The starting design is a 68-residue minibinder modelled against holo-[acyl-carrier-protein] synthase from Bordetella parapertussis.

Target: MSSVSAAGATPPASPGCIAGIGMDLLRIERIERALARHGDRFAQKILGPEELAKFHARRRRDPARGVRFLATRFAAKEAFSKAIGLGMRMPMSWRRVQTLNALGGRPVLVIGAELADWFDARFGAAHVSITDESDMAAAYVIVERKPAPDGRP

Starting design: QPVLSLEEVLANFSEVLELDEVTLEDGTVVDPAVVFLFADDDESDEEDLDEETKEQLAKFRAYKARRQ

The two are predicted to dock like this:
């Protein structure tokens, strides 16, 4: 039996589903100031290509929506970097993970090619939740354990 | 004021972005956003930069030249 107690205090032979968790909380004003001061270069260094296209579209409709979009994606990338245990160290970098939307608007993580091999060798699925409220943006990421080769957890 | 290498600024950017400035190993005092934006030195177009940013960039490029 590869699994032992799911709830034990001792590190069990029974690994849980979750391999990592990360979160980030930031003031939207910090992103707004950086964007105002440095222009699109700031967004371009953070956002992947699909995110950047959405950022421009949202900003054209309402500049505040553009800023909030950038802030939530900044938070999501930071949360992801913590969840995988690397921080922003190679192979992880800002543009190598994107938070896009599935049909119906649900946020999903899309891991770029330069990071995918490293990630898939170590983890299963990744999950993201993002929100912004008032003057803050937040993101939470969990990453699952890589499934065992025999199909058991 | 924290003293950080280029690599440390990049790895800890979310935290250092909150600072007005950082001090690099050689004593250069610079805006961490400029370090982030121009770390690769990919011949970004400088024409639209304001004078303060140009000054910061010049300081950062001098630092990079000394590292090589």
């Amino acid at each position: 039996m590869s699994s032992v107690s799911a709830a034990g205090a001792t590190p069990p032979a029974s690994p849980g589903c979750i391999a990592g968790i990360g979160m980030d909380l930031l003031r939207i004003e910090r992103i707004e100031r950086a964007l105002a001061r440095h222009g699109d270069r700031f967004a371009q260094k953070i956002l992947g290509p699909e995110e950047l296209a959405k950022f421009h579209a949202r900003r054209r409709r309402d500049p505040a929506r553009g800023v909030r979009f950038l802030a939530t994606r900044f938070a999501a990338k930071e949360a992801f970097s913590k969840a995988i245990g690397l921080g922003m160290r190679m192979p992880m970098s800002w543009r190598r993970v994107q938070t896009l939307n599935a049909l119906g608007g649900r946020p999903v993580l899309v891991i770029g090619a330069e990071l995918a091999d490293w990630f898939d060798a170590r983890f299963g699925a990744a999950h993201v939740s993002i929100t912004d409220e008032s003057d803050m943006a937040a993101a939470y990421v969990i990453v699952e354990r890589k499934p065992a080769p025999d199909g058991r957890p | 004021q924290p003293v950080l290498s280029l690599e440390e600024v990049l790895a800890n950017f979310s935290e250092v972005l909150e600072l007005d400035e950082v001090t690099l190993e050689d004593g250069t005092v610079v805006d961490p956003a400029v370090v982030f934006l121009f770390a690769d030195d990919d011949e970004s177009d400088e024409e639209d930069l304001d004078e303060e940013t140009k000054e910061q960039l010049a300081k950062f490029r001098a630092y990079k030249a000394r590292r090589q």

The binder's first helix sets F13 against target F42, F74 and W94, while its second lays F36 and L37 along the target's H38 to I46 stretch. Binder E18, D40 and E52 form salt bridges with target R30, K45 and R37, respectively. All structures here are computer models, and every binding effect is predicted from them, not measured. This design is the first baseline.

Binder L37 contacts target H38, R41 and F42, and E52 pairs with target R37. Does the L37H/E52F mutant bind more tightly than the baseline?

Prediction: No, far less tightly. No reliable pose emerges. Making a greasy contact polar and removing a salt bridge could both contribute.

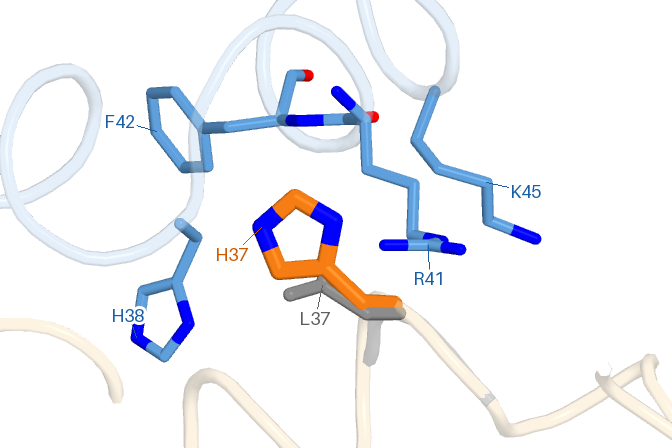
L37H near target H38, R41 and F42, with old side chains gray, new ones orange and target residues blue. Here and below, any dashes link polar atoms that lie close in one sampled model; some don't hold up in repeat predictions, and the text doesn't count them.

Would you expect V3A with L37I to help, given that V3 makes no lasting contact and L37 meets target H38, R41 and F42?

Prediction: Yes, it should help. I37 keeps those neighbors, while binder D31 gains a hydrogen bond to target H38 and D48 a salt bridge to target R41. Isoleucine's branching may seat the helix better, though V3A could contribute. This mutant becomes the baseline.

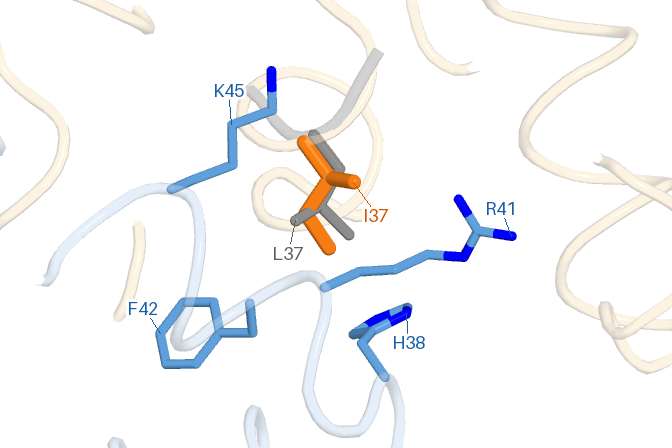
L37I beside target H38, R41 and F42.

Binder F36 touches target F42, K45, I46 and W94, next to I37's patch. Which way does binding move with F36A and I37H?

Prediction: Sharply downward. The binder has no dependable placement, probably because neighboring hydrophobic contacts are disrupted together.

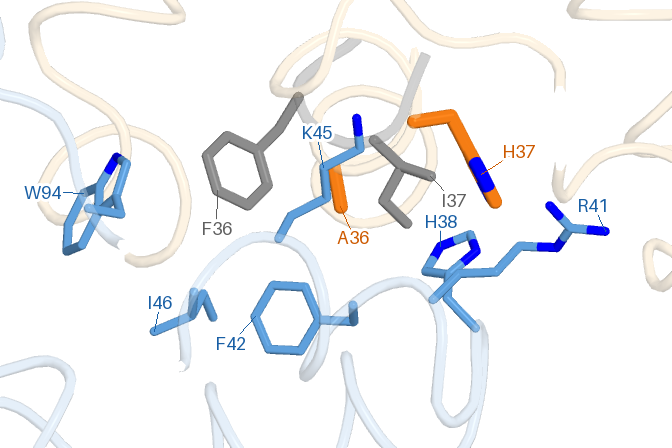
F36A and I37H near target H38, F42 and W94.

The backbone of binder L19 hydrogen-bonds to target R30, and I37 rests against target H38, R41 and F42. Should you prioritize L19A with I37E?

Prediction: No, binding falls steeply. The pose is uncertain. Despite nearby positive residues, glutamate may be a poor partner for target F42, although L19A is not tested separately.

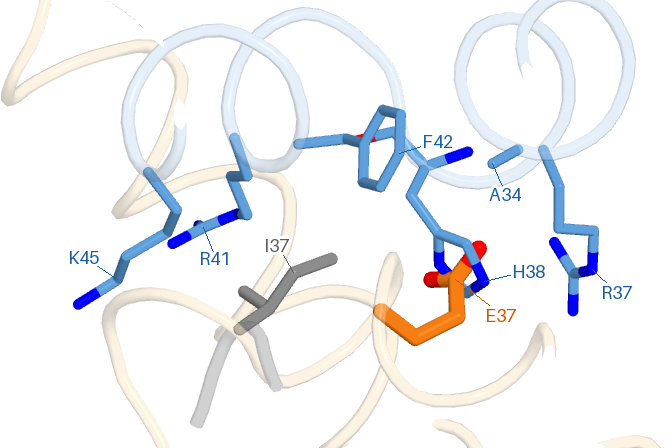
I37E near target H38, R41 and F42.

L19E changes that same loop residue, and F36I replaces the ring beside target K45 and W94. Is binding up, down or flat?

Prediction: Down. E19 keeps the backbone bond, which needs no particular side chain. I36 trades target K45 for F74, and binder F13 loses target F42, suggesting that the smaller side chain lets the interface shift.

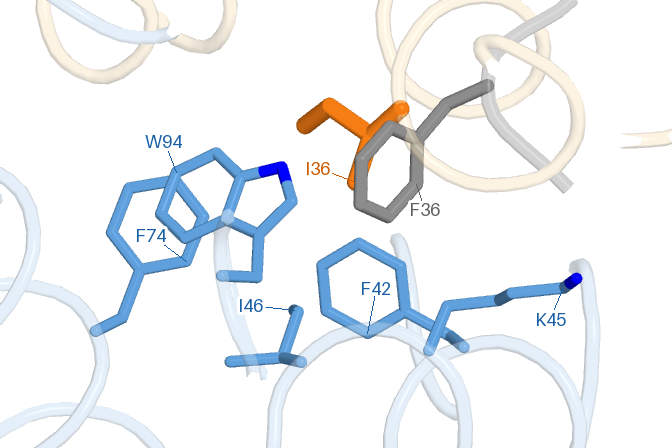
F36I among target F42, I46, F74 and W94.

Binder F13 nestles among target F42, F74 and W94, while S14 touches target F74 and hydrogen-bonds to E78. Does F13W with S14K bind more tightly?

Prediction: No, much less tightly. No convincing pose is found. Both replacements are larger, so crowding may outweigh any attraction between lysine and target E78.

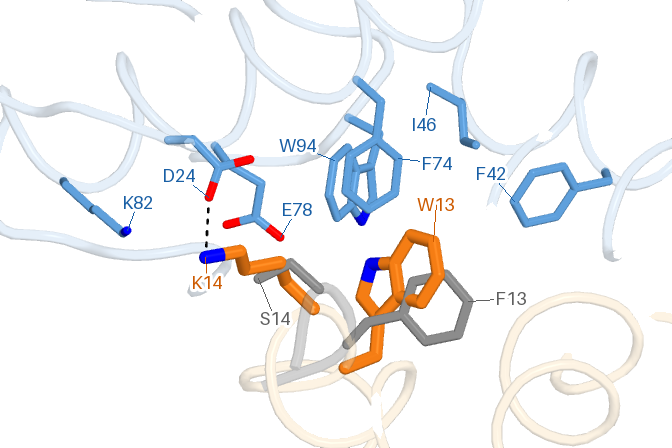
F13W and S14K near target F74, E78 and W94.

Binder L17 contacts target F42 and F74, with a backbone bond to R30, and L49 leans on target R41. Would L17A with L49A help engagement?

Prediction: No, it should hinder it greatly. The model cannot place the binder reliably, plausibly because alanine is too short to supply either leucine's packing.

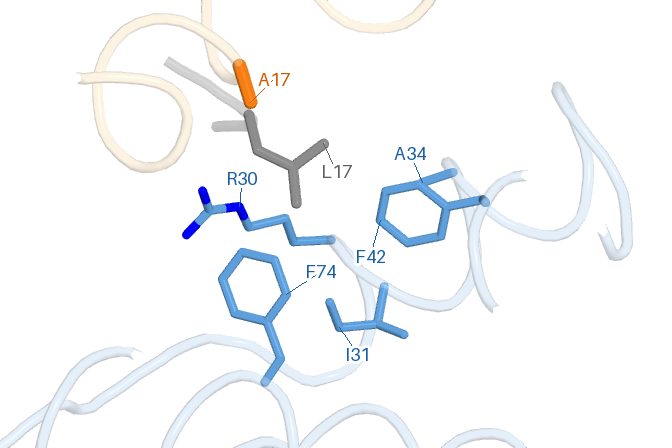
L17A near target R30, F42 and F74.

I37L restores leucine beside target H38, R41 and F42, while Q56N alters a residue with no stable contact. In which direction does binding change?

Prediction: Downward. L37 reaches target K45 instead of F42, and binder L17 loses target R30 and F74, despite gains elsewhere. This supports a preference for isoleucine without isolating it.

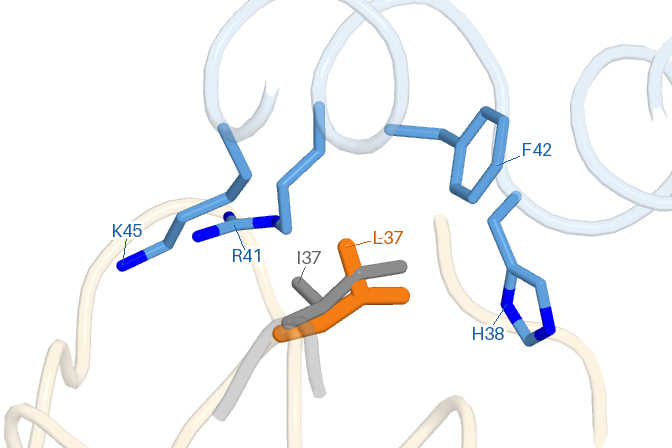
I37L beside target H38, R41, F42 and K45.

Binder F13 and I37 both touch target F42. Is the F13V/I37V mutant worth prioritizing?

Prediction: No, binding drops substantially. V13 loses target F42, V37 loses target H38, and binder D20's salt bridge to target R30 disappears. Valine seems too small at one or both sites.

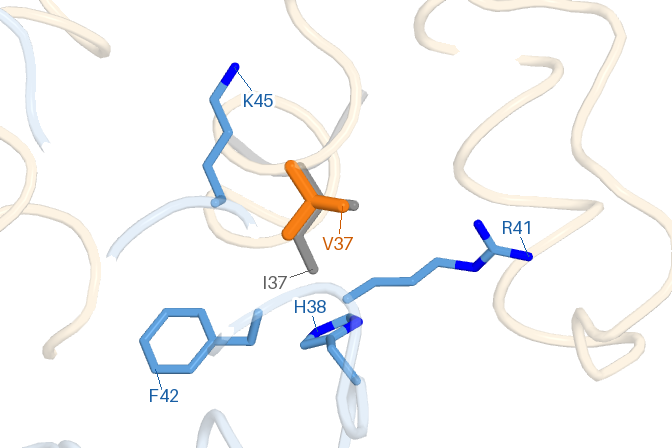
I37V beside target H38, R41 and F42.

Binder V34 grazes target H38, and L49 lies against target R41. Up, down or flat after V34H and L49Q?

Prediction: Far down. The pose becomes unreliable. Leucine may be needed against the arginine's hydrocarbon stem, but these modest contacts do not fully explain the loss.

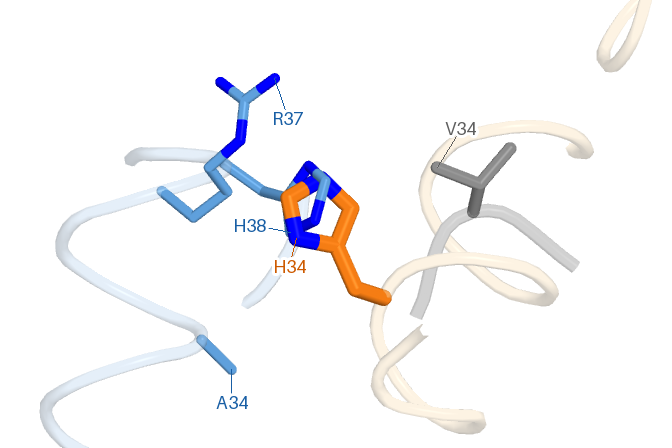
V34H near target A34, R37 and H38.

Binder A11 only brushes target M88, as A33 does target H38. Does A11E with A33V give tighter binding?

Prediction: Yes, tighter. E11 lies against target R89, and V33 contacts target A34, H38 and F42. Both appear to turn marginal contacts into useful packing, so they share the credit. This mutant becomes the baseline.

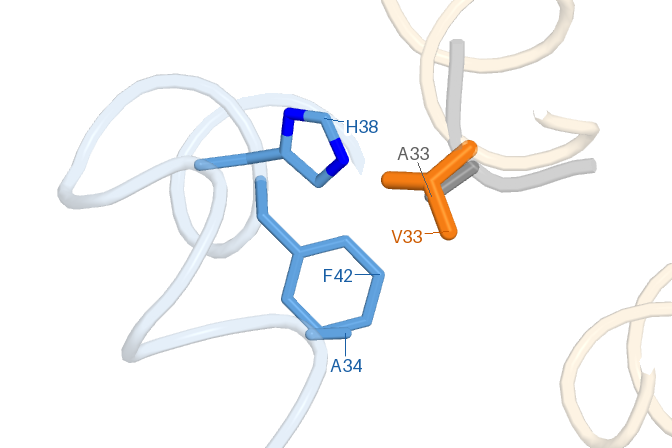
A33V beside target A34, H38 and F42.

Binder F13 and F36 share target F42 and W94. Would you expect F13I with F36Y to help?

Prediction: No, it should hinder engagement severely. I13 loses target F42, and Y36 retains only target W94. This hydrophobic patch may need a ring at 13, have no room for a hydroxyl at 36, or both.

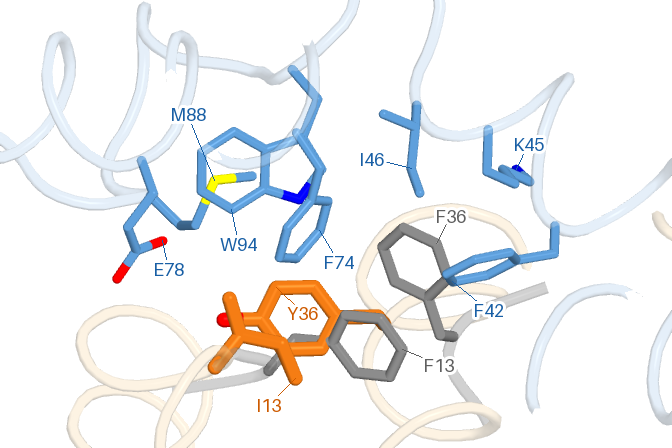
F13I and F36Y near target F42, F74 and W94.

V9L changes a residue without persistent target contact, and I37F changes the one against target H38, R41 and F42. Which way does binding go?

Prediction: Steeply downward. F37 moves to target F42, K45, I46, F74 and W94, largely F36's territory, and binder E11 loses target R89. The ring apparently forces a different, poorer pose.

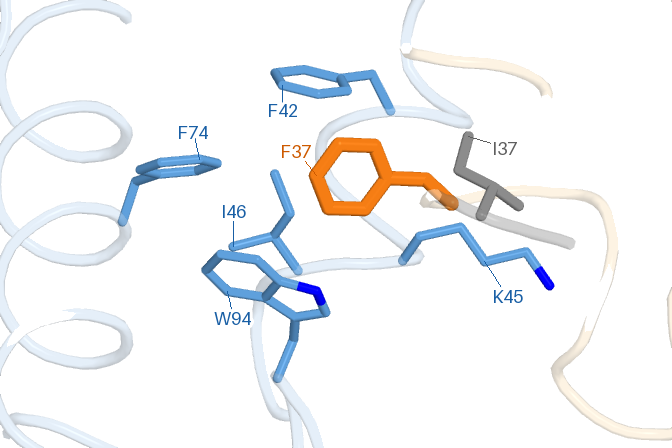
I37F among target K45, I46, F74 and W94, with the old binder laid onto the new pose.

Binder V33 sits against target A34, H38 and F42, whereas S44 has no regular partner. Should V33M with S44K be a priority?

Prediction: No, binding falls. M33 keeps the same neighbors, but binder D31 loses its hydrogen bond to target H38, perhaps disturbed by the longer side chain.

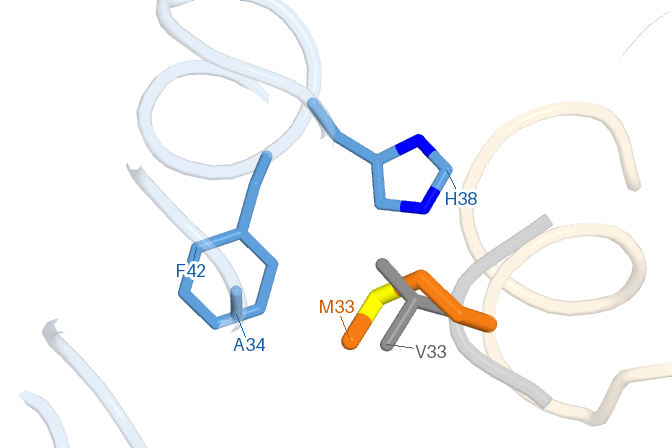
V33M beside target A34, H38 and F42.

Binder I37 touches target R41 along with H38 and F42, and D48 forms a salt bridge with that arginine. Up, down or flat with I37S and D48N?

Prediction: Down, by a lot. S37 offers only a backbone bond to target R41, N48 disengages, and binder D45 loses its backbone bond to R41. Lost packing and lost charge probably combine.

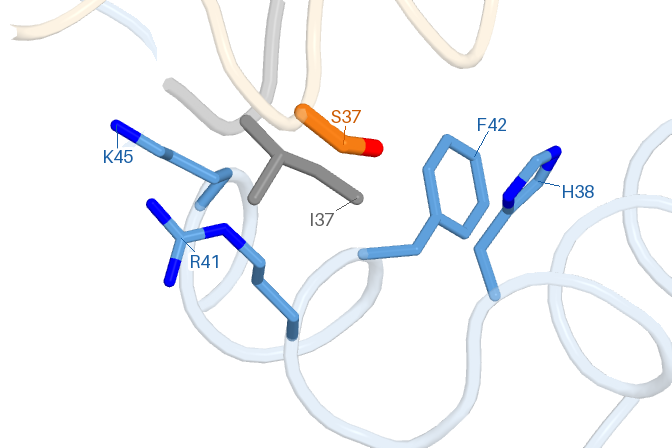
I37S near target H38, R41 and F42.

Binder D45 makes that backbone bond, while E46 just skims target R41. Does the D45E/E46D mutant bind more tightly?

Prediction: No, about as tightly. Neither new residue holds a contact, suggesting that these loop interactions matter little. The baseline stays.

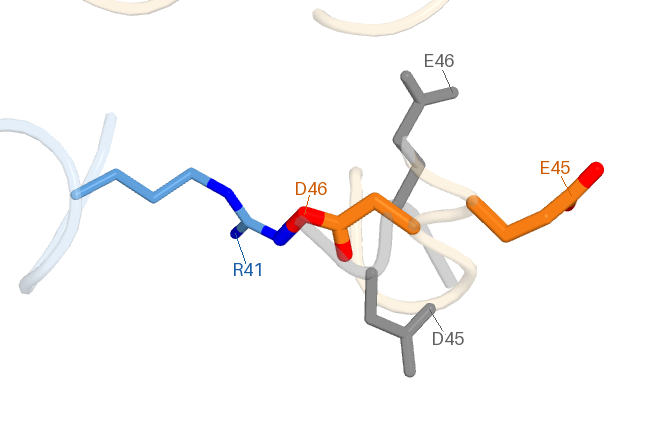
D45E and E46D near target R41, with the old binder laid onto the new pose.

Binder V33 meets target A34, H38 and F42, and V34 lightly touches H38. Should V33F with V34T help engagement?

Prediction: No, it should hinder it markedly. F33 keeps valine's partners, but T34 loses contact and binder D31's bond to target H38 goes. Excess bulk at 33 is again a plausible cause.

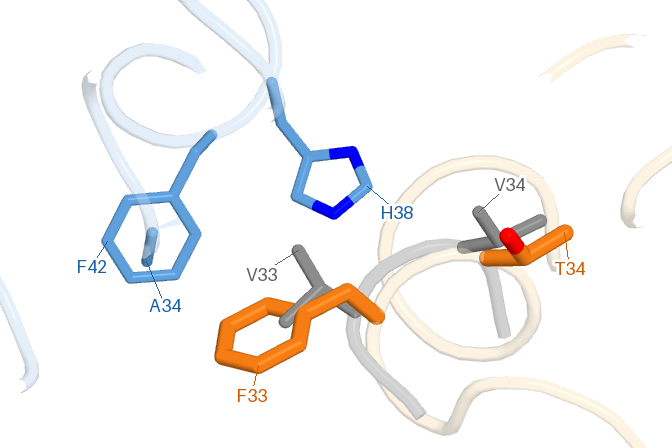
V33F and V34T beside target A34, H38 and F42.

D20P replaces a residue at the fringe of target R33, and V33E the valine against target A34, H38 and F42. In which direction does binding move?

Prediction: Downward. E33 gains a salt bridge to target R37 and a hydrogen bond to H38, but loses F42, and binder D31's bond disappears. The polar gains seemingly fail to compensate, though P20, now out of contact, may also strain its loop.

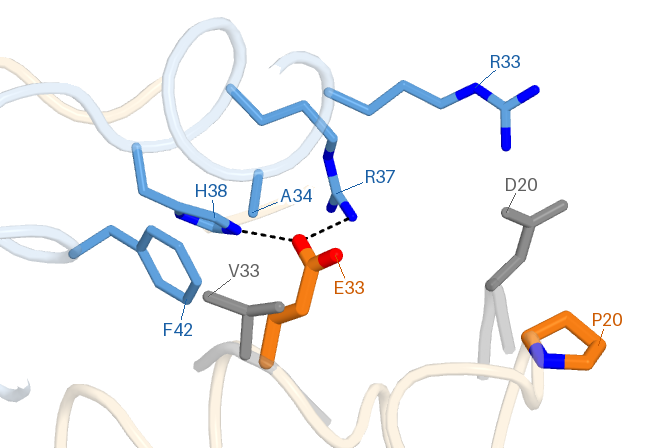
D20P and V33E near target R33, R37 and H38.

Binder F13 contacts target F42, F74 and W94, and I37 meets F42, H38 and R41. Would you prioritize F13Y with I37Y?

Prediction: No, binding falls heavily. No trustworthy pose remains. A buried hydroxyl at 13 or a bulky ring at 37 could be responsible.

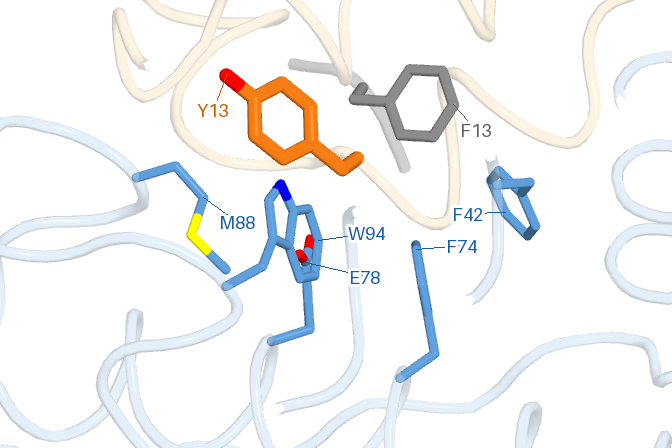
F13Y near target F42, F74 and W94.

The best design carries V3A, A11E, A33V and L37I. It has a confidently modelled interface and is predicted to bind far better than the start.

Final design: QPALSLEEVLENFSEVLELDEVTLEDGTVVDPVVVFIFADDDESDEEDLDEETKEQLAKFRAYKARRQ

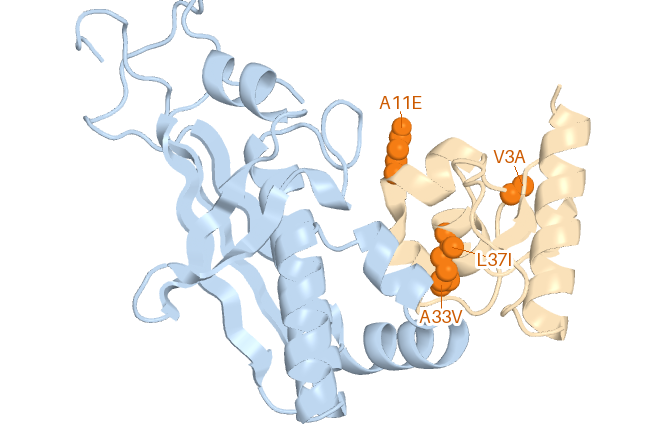
The final complex, with the target pale blue, the binder pale orange and changed side chains as orange spheres.

The predictions favor close hydrophobic packing around target F42, F74 and W94: phenylalanine at binder positions 13 and 36, leucine at 17, isoleucine at 37 and a compact valine at 33. Around this core, the favored design keeps binder S14 bonded to target E78, D31 to H38 and E11 against R89. Acidic D40, D48 and E52 meet target K45, R41 and R37, with binder L49 also against R41.

Because substitutions came in pairs, individual preferences remain inferences. Still, the predictions argue against shrinking the core side chains, enlarging those at 13, 33 or 37, or making core positions polar, even when an opposite charge lies nearby.